# Mutating a nanobody against a bacterial zinc ribbon protein

The target, a putative zinc ribbon domain-containing protein: MDFCQSCGMPLENPGDHGTGSDGGIDNDYWCHCLVAGRFTEPDITMEEMIDKVVGYMENHADIPKGQARPMLVTFMPTLKRWKGEGYFPPTLKHKN

The starting nanobody (VHH): EVQLVESGGGLVQAGGSLRLSCVASGINIRKNMIAWYRQPPGNERDWVATIVRSLPIIADSVKGRFTVSRDNAKNTLYLQMNSLEPEDTATYYCWDFYNQIWGQGTLVTVSS

Structure prediction before any mutation:
């Protein structure tokens, strides 16, 4: 995956990736979202995550105030964490 | 170094169609999130559409009339605009979410 399935952060380098329950690199989540197979903020709601990401973008992005939220409200529900898929530990290495 | 260049704007009558292009350089459009925004005269920029990997997401205001697509070989994002209305008149921009870079925009004027 090219984007964190919790917050949308780009996963460009191996160090950006979170870690699974087996300690290995997770392909779906950012290193600040998934550690050892557990979400760092397990109780955060999707709406709270949207608020956090909007706040981050408004402080660090060249985007007009209020223009990140409509996109994120539409985008965030498409991510695995928020559409009910969440995190699943690795089961088999040689899956078809 | 990162550049986004929009094209395809122009004057079109209400009910017409236009296809806008956003050509990217210095980034791989497949691995980035690039969105379409528009700025109506005298107003703020509004989000229109984006494609995330292969999933298009479209603003409610244009859903059913606009579609977004990507050609990875040409490193280009497209916005297909159908059933255009005068309120669609705006300068259309593409924006790279993660690099925080805007294109220069392309003007679309929809006449009644």

The site combined a hydrophobic helical surface, including target Met57, Met71, Thr74 and Phe75, with loops around target Phe3, Pro10 and Ile63. Binder Met33, Trp47, Val52, Leu55 and Ile57 covered the helix carrying target Phe75, while CDR3 reached target Met57 and the loops.

Structures and outcomes were computed rather than measured, so read every binding effect as a prediction. Numbering is sequential along each chain, and residues belong to the binder unless marked as the target's. Each trial was compared with the parent sequence, meaning the best design up to that point.

## Trial 1: Arg30 to Tyr, Asn32 to Ile

With Arg30 to Tyr and Asn32 to Ile, predicted engagement with the target remained steady, and neither mutation was kept. Both CDR1 positions were peripheral: Tyr30 gave up a glancing contact with target Asp2, and Ile32 only brushed target Phe3.

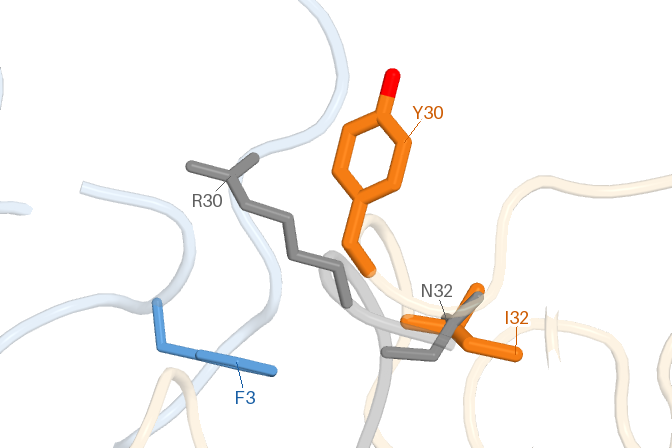
Arg30 to Tyr and Asn32 to Ile near target Phe3, with old side chains gray, new ones orange and target residues blue. Dashes in these pictures mark polar contacts in a single prediction; the text goes by what most predictions agree on, which may be fewer bonds.

## Trial 2: Val52 to Phe, Tyr98 to Met

The binder received Val52 to Phe and Tyr98 to Met, and the computed outcome was a decline. Val52 in CDR2 had rested against target Phe75, and Tyr98 in CDR3 against target Phe3 and Pro10. The variant could not be placed reliably, leaving the cause open.

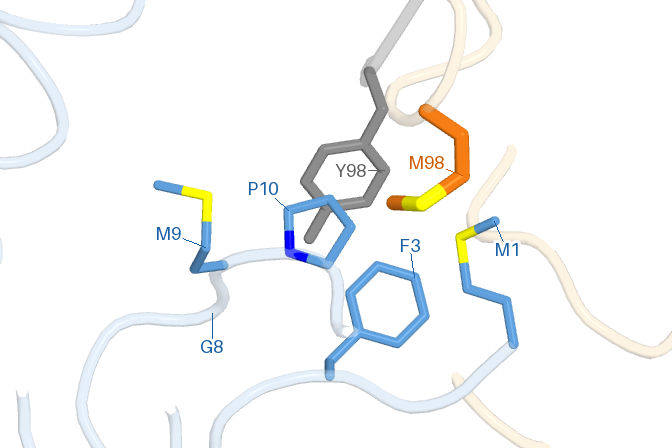
Tyr98 to Met beside target Phe3, Met9 and Pro10.

## Trial 3: Asn32 to Arg, Phe97 to Met, Gln100 to Gly

According to the model, these three mutations likely enhanced binding. Where Asn32 had lacked a steady partner, Arg32 reached target Pro10 and formed a salt bridge with target Glu12. In CDR3, Met97 stayed against target Met57. Gly100 surrendered hydrogen bonds to the backbone of target His60 and Asp62, while Trp95 gained one to that of target Ala61.

The new charge pair plausibly helped, though it was not tested alone. All three mutations were carried forward.

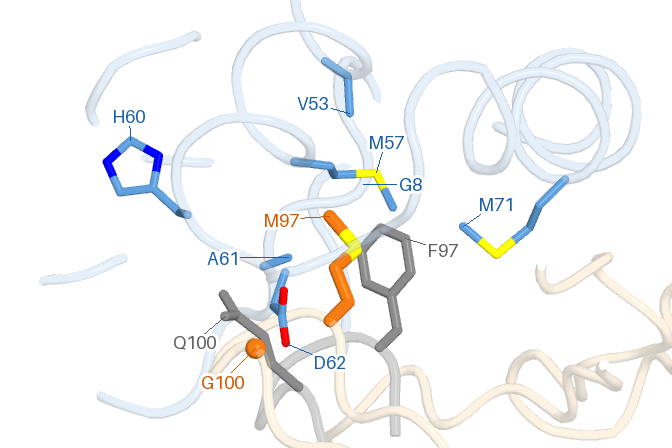
Phe97 to Met and Gln100 to Gly near target Met57, His60, Ala61 and Asp62.

## Trial 4: Arg32 to Lys, Thr50 to Lys, Val52 to Leu

This triple variant's predicted engagement faded sharply, and no dependable pose emerged. Lys32 preserved the charge that had paired with target Glu12, and Leu52 the hydrophobicity that had suited target Phe3 and Phe75. Thr50 in CDR2 had grazed target Met71, so lysine there may have forced a charge into greasy surroundings.

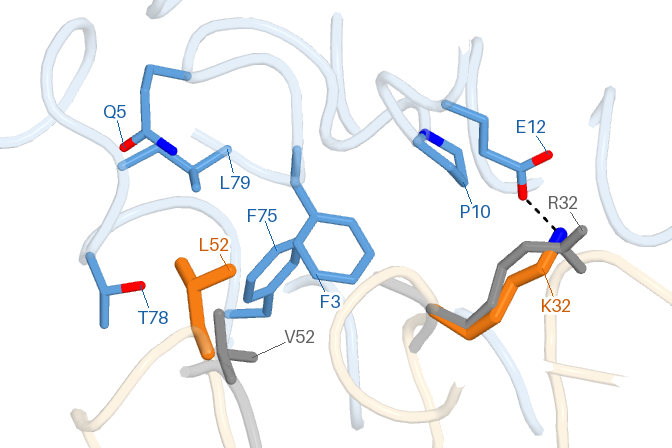
Arg32 to Lys and Val52 to Leu with target Phe3, Glu12 and Phe75.

## Trial 5: Arg32 to Asn, Arg53 to Met

Arg32 to Asn was combined with Arg53 to Met, and modelled binding declined. The reversion removed the charge facing target Glu12, while Arg53 in CDR2 had leaned on target Met1. Losing the salt bridge may have mattered, but the new pose was too uncertain to tell.

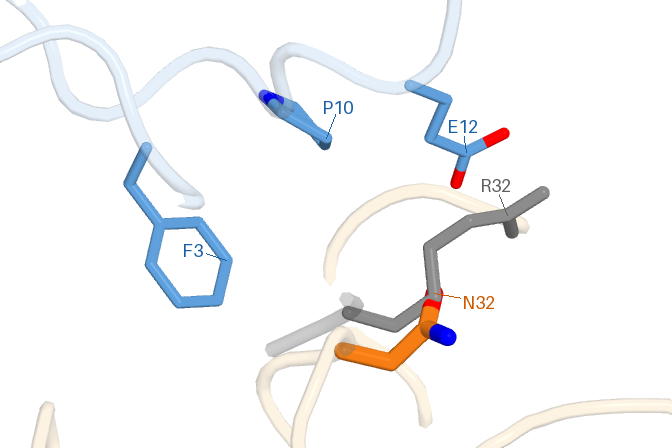
Arg32 to Asn near target Phe3, Pro10 and Glu12.

## Trial 6: Arg32 to His, Met33 to Thr

The model suggested that Arg32 to His with Met33 to Thr diminished binding, and it settled on no clear pose. Mostly neutral histidine would pair less readily with target Glu12. Threonine may also have been too short to replace Met33, which had stretched from CDR1 to target Phe3, Met71 and Phe75.

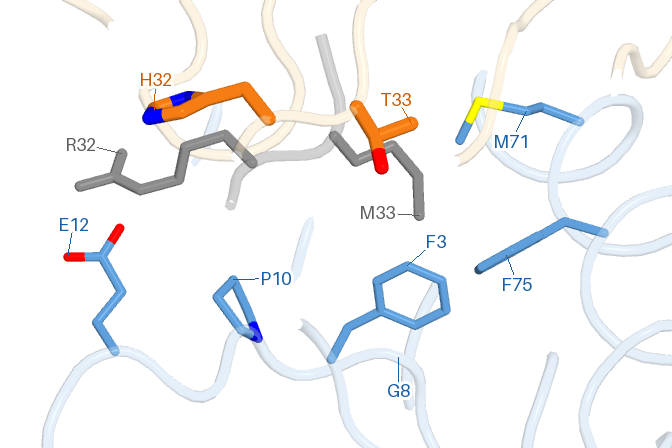
Arg32 to His and Met33 to Thr with target Phe3, Glu12, Met71 and Phe75.

## Trial 7: Trp95 to Phe, Met97 to Phe, Gly100 to Trp

This CDR3 variant's engagement was predicted to hold steady. Phe95 retained target Ile63 but lost tryptophan's contacts with target Met57 and Ala61, including the backbone hydrogen bond. Phe97 added target Met71, and Trp100 lay against target Tyr56, His60 and Ala61. Gains may have offset losses, and the parent sequence stayed.

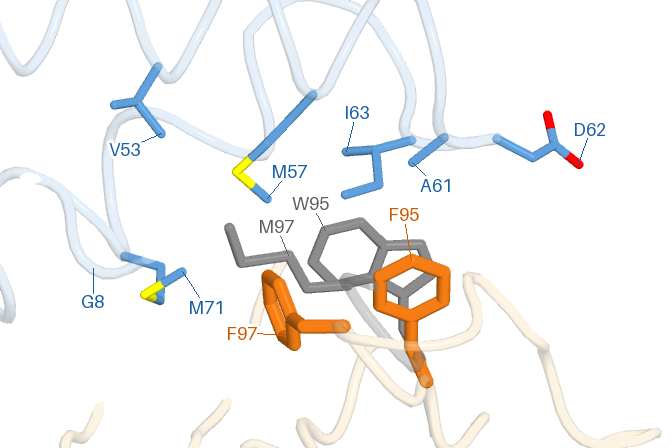
Trp95 to Phe and Met97 to Phe among target Met57, Ala61, Ile63 and Met71.

## Trial 8: Arg32 to Ser, Thr50 to Pro, Ile57 to Leu

These three mutations brought a steep decline in computed binding, with no trustworthy pose. Serine could not form the salt bridge to target Glu12, and leucine reshaped a CDR2 side chain that had met target Thr74 and Phe75. Proline, lacking a backbone NH, may have disturbed the binder strand near target Met71.

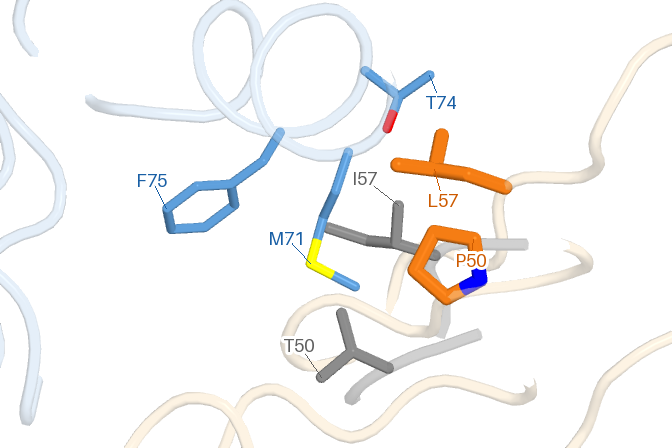
Thr50 to Pro and Ile57 to Leu near target Met71, Thr74 and Phe75.

## Trial 9: Thr50 to Pro, Ile57 to Leu

By the model's account, Thr50 to Pro with Ile57 to Leu greatly diminished binding. The pose was again unresolved although Arg32 remained, so these two mutations facing the target helix were sufficient for a large predicted loss.

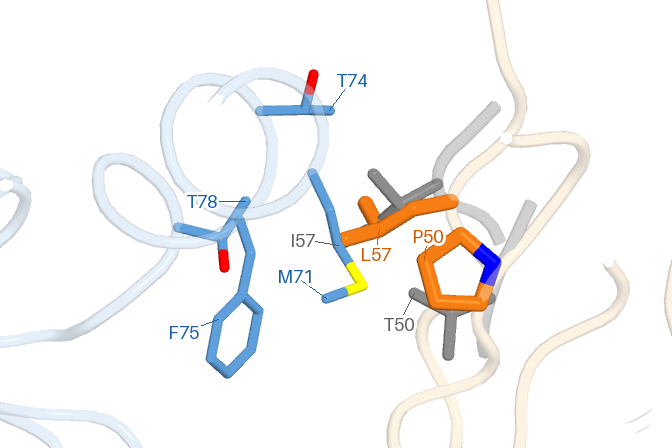
Thr50 to Pro and Ile57 to Leu beside target Met71, Thr74, Phe75 and Thr78.

## Trial 10: Arg32 to Ser, Ile57 to Val, Trp95 to Tyr

Predicted engagement faded for this variant. It removed the charge facing target Glu12, shortened a side chain on target Thr74 and Phe75, and replaced the indole spanning target Met57, Ala61 and Ile63. Without a reliable structure, any of these could have been responsible.

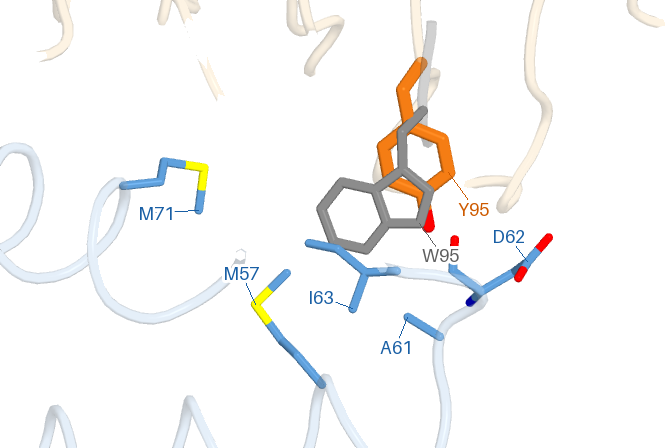
Trp95 to Tyr among target Met57, Ala61 and Ile63.

## Trial 11: Met33 to Phe, Pro56 to Ile, Ile57 to Leu

This combination produced essentially no change in modelled binding and was not kept. Phe33 held target Met71 and Phe75 but lost target Phe3, position 56 in CDR2 remained without a steady contact, and Arg53 gained a salt bridge to target Asp2. Leu57 preserved isoleucine's contacts, making Pro50 the likelier culprit in trials 8 and 9.

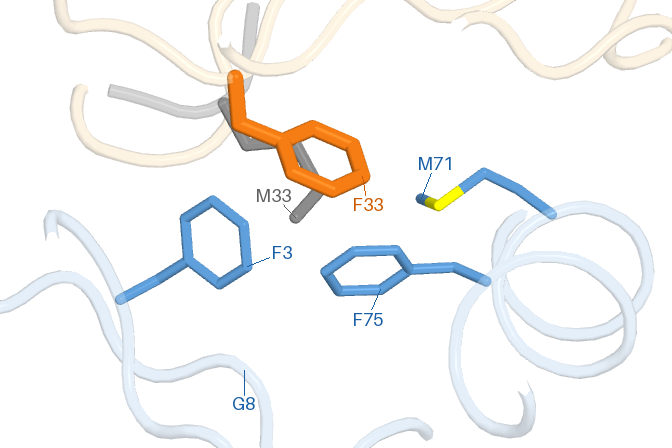
Met33 to Phe with target Phe3, Met71 and Phe75.

## Trial 12: Tyr98 to Asp, Gly100 to Leu

In the model, Tyr98 to Asp with Gly100 to Leu likely weakened binding. Tyr98 had covered target Met9 and Pro10, a nonpolar patch that may suit a carboxylate poorly. Leucine added bulk where glycine had skimmed target His60 through Asp62. No convincing pose was available to separate the effects.

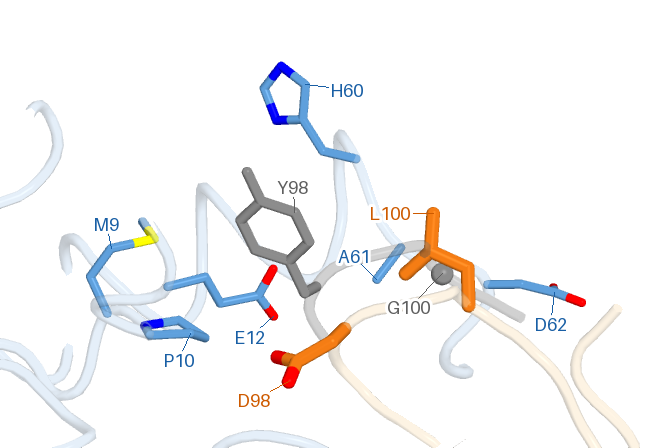
Tyr98 to Asp and Gly100 to Leu near target Met9, Pro10, Glu12 and Ala61.

## Trial 13: Ile58 to Ser, Met97 to Tyr

With Ile58 to Ser and Met97 to Tyr, expected engagement stayed level, and neither was retained. Ser58 in CDR2 only grazed target Thr74. Tyr97 kept target Met57 and added target Pro10, perhaps balancing the loss of Trp95's hydrogen bond to target Ala61.

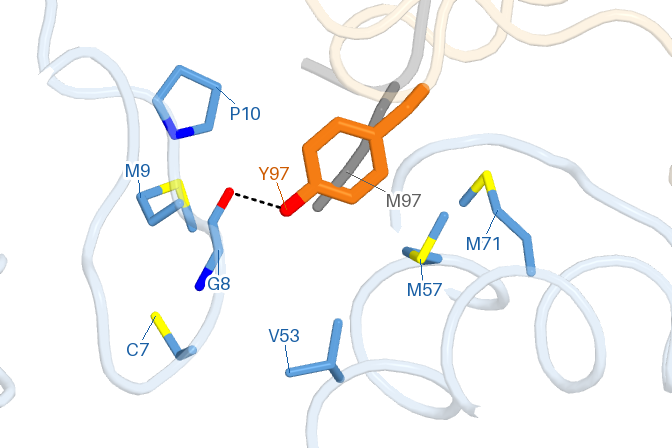
Met97 to Tyr near target Pro10, Met57 and Met71.

## Trial 14: Arg32 to Thr, Val52 to Ala, Ile58 to Val

Three side chains were made smaller, and computed binding was about unchanged. Thr32 lost the salt bridge to target Glu12, Ala52 kept target Phe75 but lost target Phe3, and Val58 hardly reached target Thr74. Arg53 picked up target Phe3, but the contacts did not really explain the tolerance. The parent sequence stood.

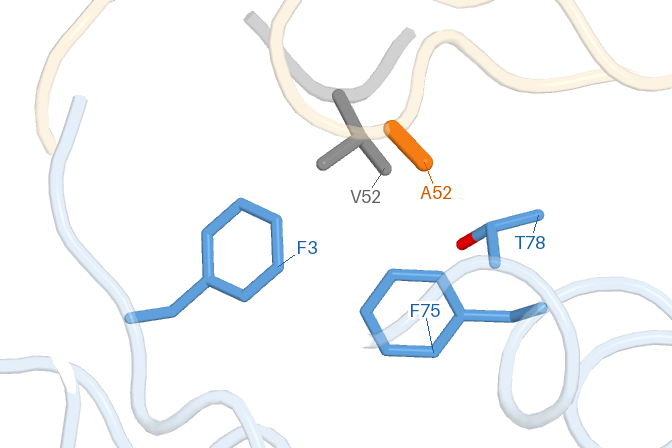
Val52 to Ala beside target Phe3, Phe75 and Thr78.

## Trial 15: Arg32 to Glu, Met33 to Phe, Val52 to Trp

The model indicated that these mutations likely had no net effect on binding, and none was adopted. Glu32 lost arginine's contacts, and Phe33 held only target Met71. Trp52 may have compensated: it kept target Phe3 and Phe75, reached target Leu72 and hydrogen bonded to the backbone of target Gly8.

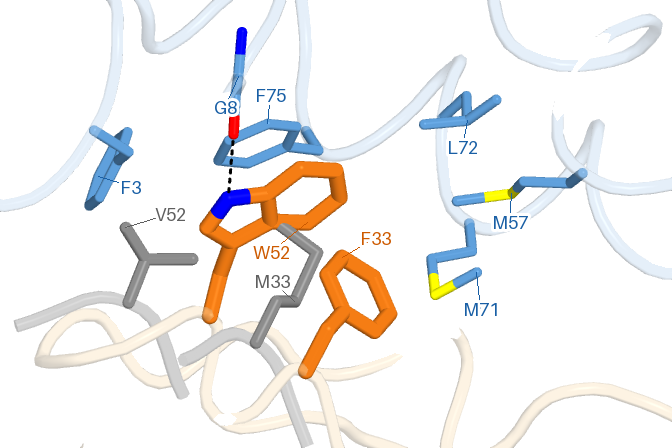
Met33 to Phe and Val52 to Trp among target Phe3, Gly8, Met71, Leu72 and Phe75.

## Trial 16: Arg30 to Glu, Arg53 to Gly

With Arg30 to Glu and Arg53 to Gly, predicted engagement intensified. Position 30 remained marginal, and Gly53 gave up target Met1 while only brushing target Phe3. Meanwhile, Lys31 gained a salt bridge to target Asp2. Removing two arginines may have favored that pairing indirectly. Both mutations entered the parent sequence.

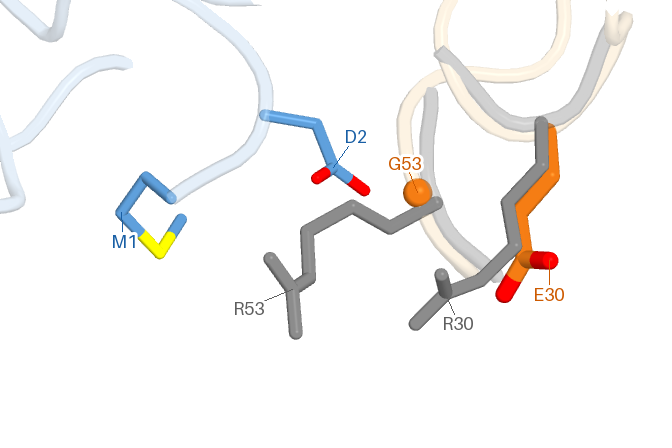
Arg30 to Glu and Arg53 to Gly near target Met1 and Asp2.

## Trial 17: Arg32 to Leu, Met33 to Phe

The binder received Arg32 to Leu and Met33 to Phe, and the predicted result was a decline. Phe33 added target Met71 to methionine's contacts, but Leu32 lost the salt bridge to target Glu12, and Lys31 lost its own to target Asp2. The extra packing apparently did not cover those losses.

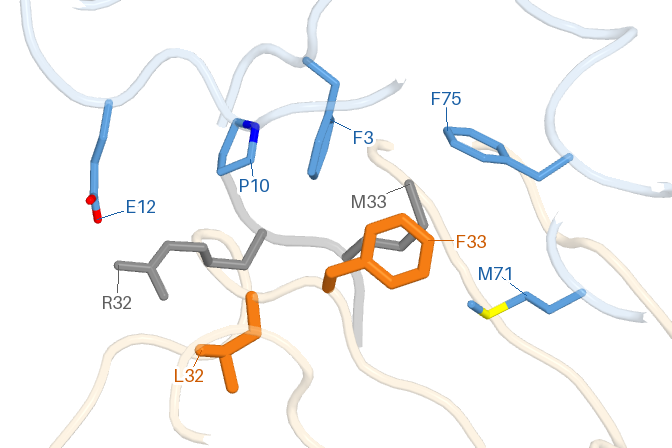
Arg32 to Leu and Met33 to Phe with target Phe3, Glu12, Met71 and Phe75.

## Trial 18: Pro56 to Ile, Tyr98 to Gln

From what the model said, Pro56 to Ile with Tyr98 to Gln greatly enhanced binding. Gln98 kept target Pro10 but released target Met9, and position 56 had no steady contact before or after. Elsewhere, Lys31 switched from target Asp2 to Glu12, Leu55 switched from target Thr78 to Phe3, Thr50 settled onto target Met71, and Met33 lost target Phe3.

Replacing proline may have let CDR2 reseat, though the contacts did not clearly explain so large a gain or assign it to either mutation. Both were carried forward.

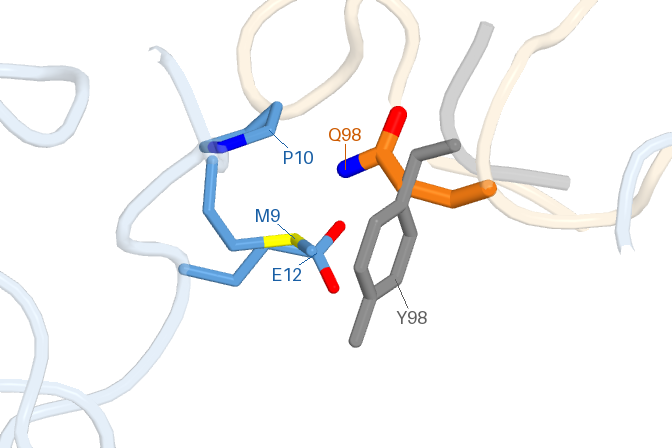
Tyr98 to Gln beside target Met9, Pro10 and Glu12.

## Trial 19: Glu30 to Ser, Ser54 to Asp

With Glu30 to Ser and Ser54 to Asp, modelled engagement remained steady, and neither was kept. Position 30 had no lasting contact in either form. Asp54 in CDR2 brought a like charge close to target Asp2, apparently at little cost.

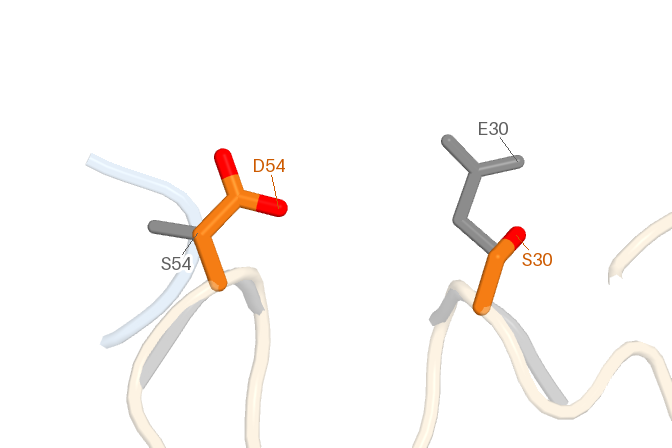
Glu30 to Ser and Ser54 to Asp, with no target residue near enough to draw.

## The best design and what this target wants

The best design came from trial 18: EVQLVESGGGLVQAGGSLRLSCVASGINIEKRMIAWYRQPPGNERDWVATIVGSLIIIADSVKGRFTVSRDNAKNTLYLQMNSLEPEDTATYYCWDMQNGIWGQGTLVTVSS

It carried Arg30 to Glu, Asn32 to Arg, Arg53 to Gly, Pro56 to Ile, Phe97 to Met, Tyr98 to Gln and Gln100 to Gly. It was predicted to bind far better than the start, with a confidently modelled interface.

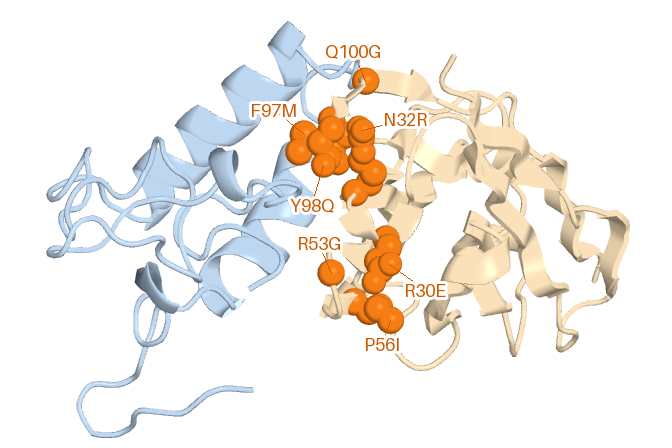
The final complex, with the target pale blue, the binder pale orange and side chains that differ from the start as orange spheres.

The predictions favored mostly hydrophobic cover over target Phe3, Met71, Thr74 and Phe75, supplied by Met33, Trp47, Thr50, Val52, Leu55 and Ile57. Trp95, Trp102 and Tyr37 combined aromatic packing on target Ile63 with hydrogen bonds to the target backbone, while Glu44 hydrogen bonded to target Gln67. Against target Met57, position 97 accepted methionine or an aromatic ring.

At the edge, the favored combinations put Lys31 and Arg32 beside target Glu12 and uncharged Gln98 on target Pro10, along with Glu30, Gly53, Ile56 and Gly100. Most variants that replaced Arg32 fared worse, though two held level, so its salt bridge looked useful rather than essential.

The predictions argued most strongly against combinations with lysine or proline at position 50, and also against those with threonine at 33 or aspartate at 98. Because every trial changed several residues, these preferences remain inferences from combinations.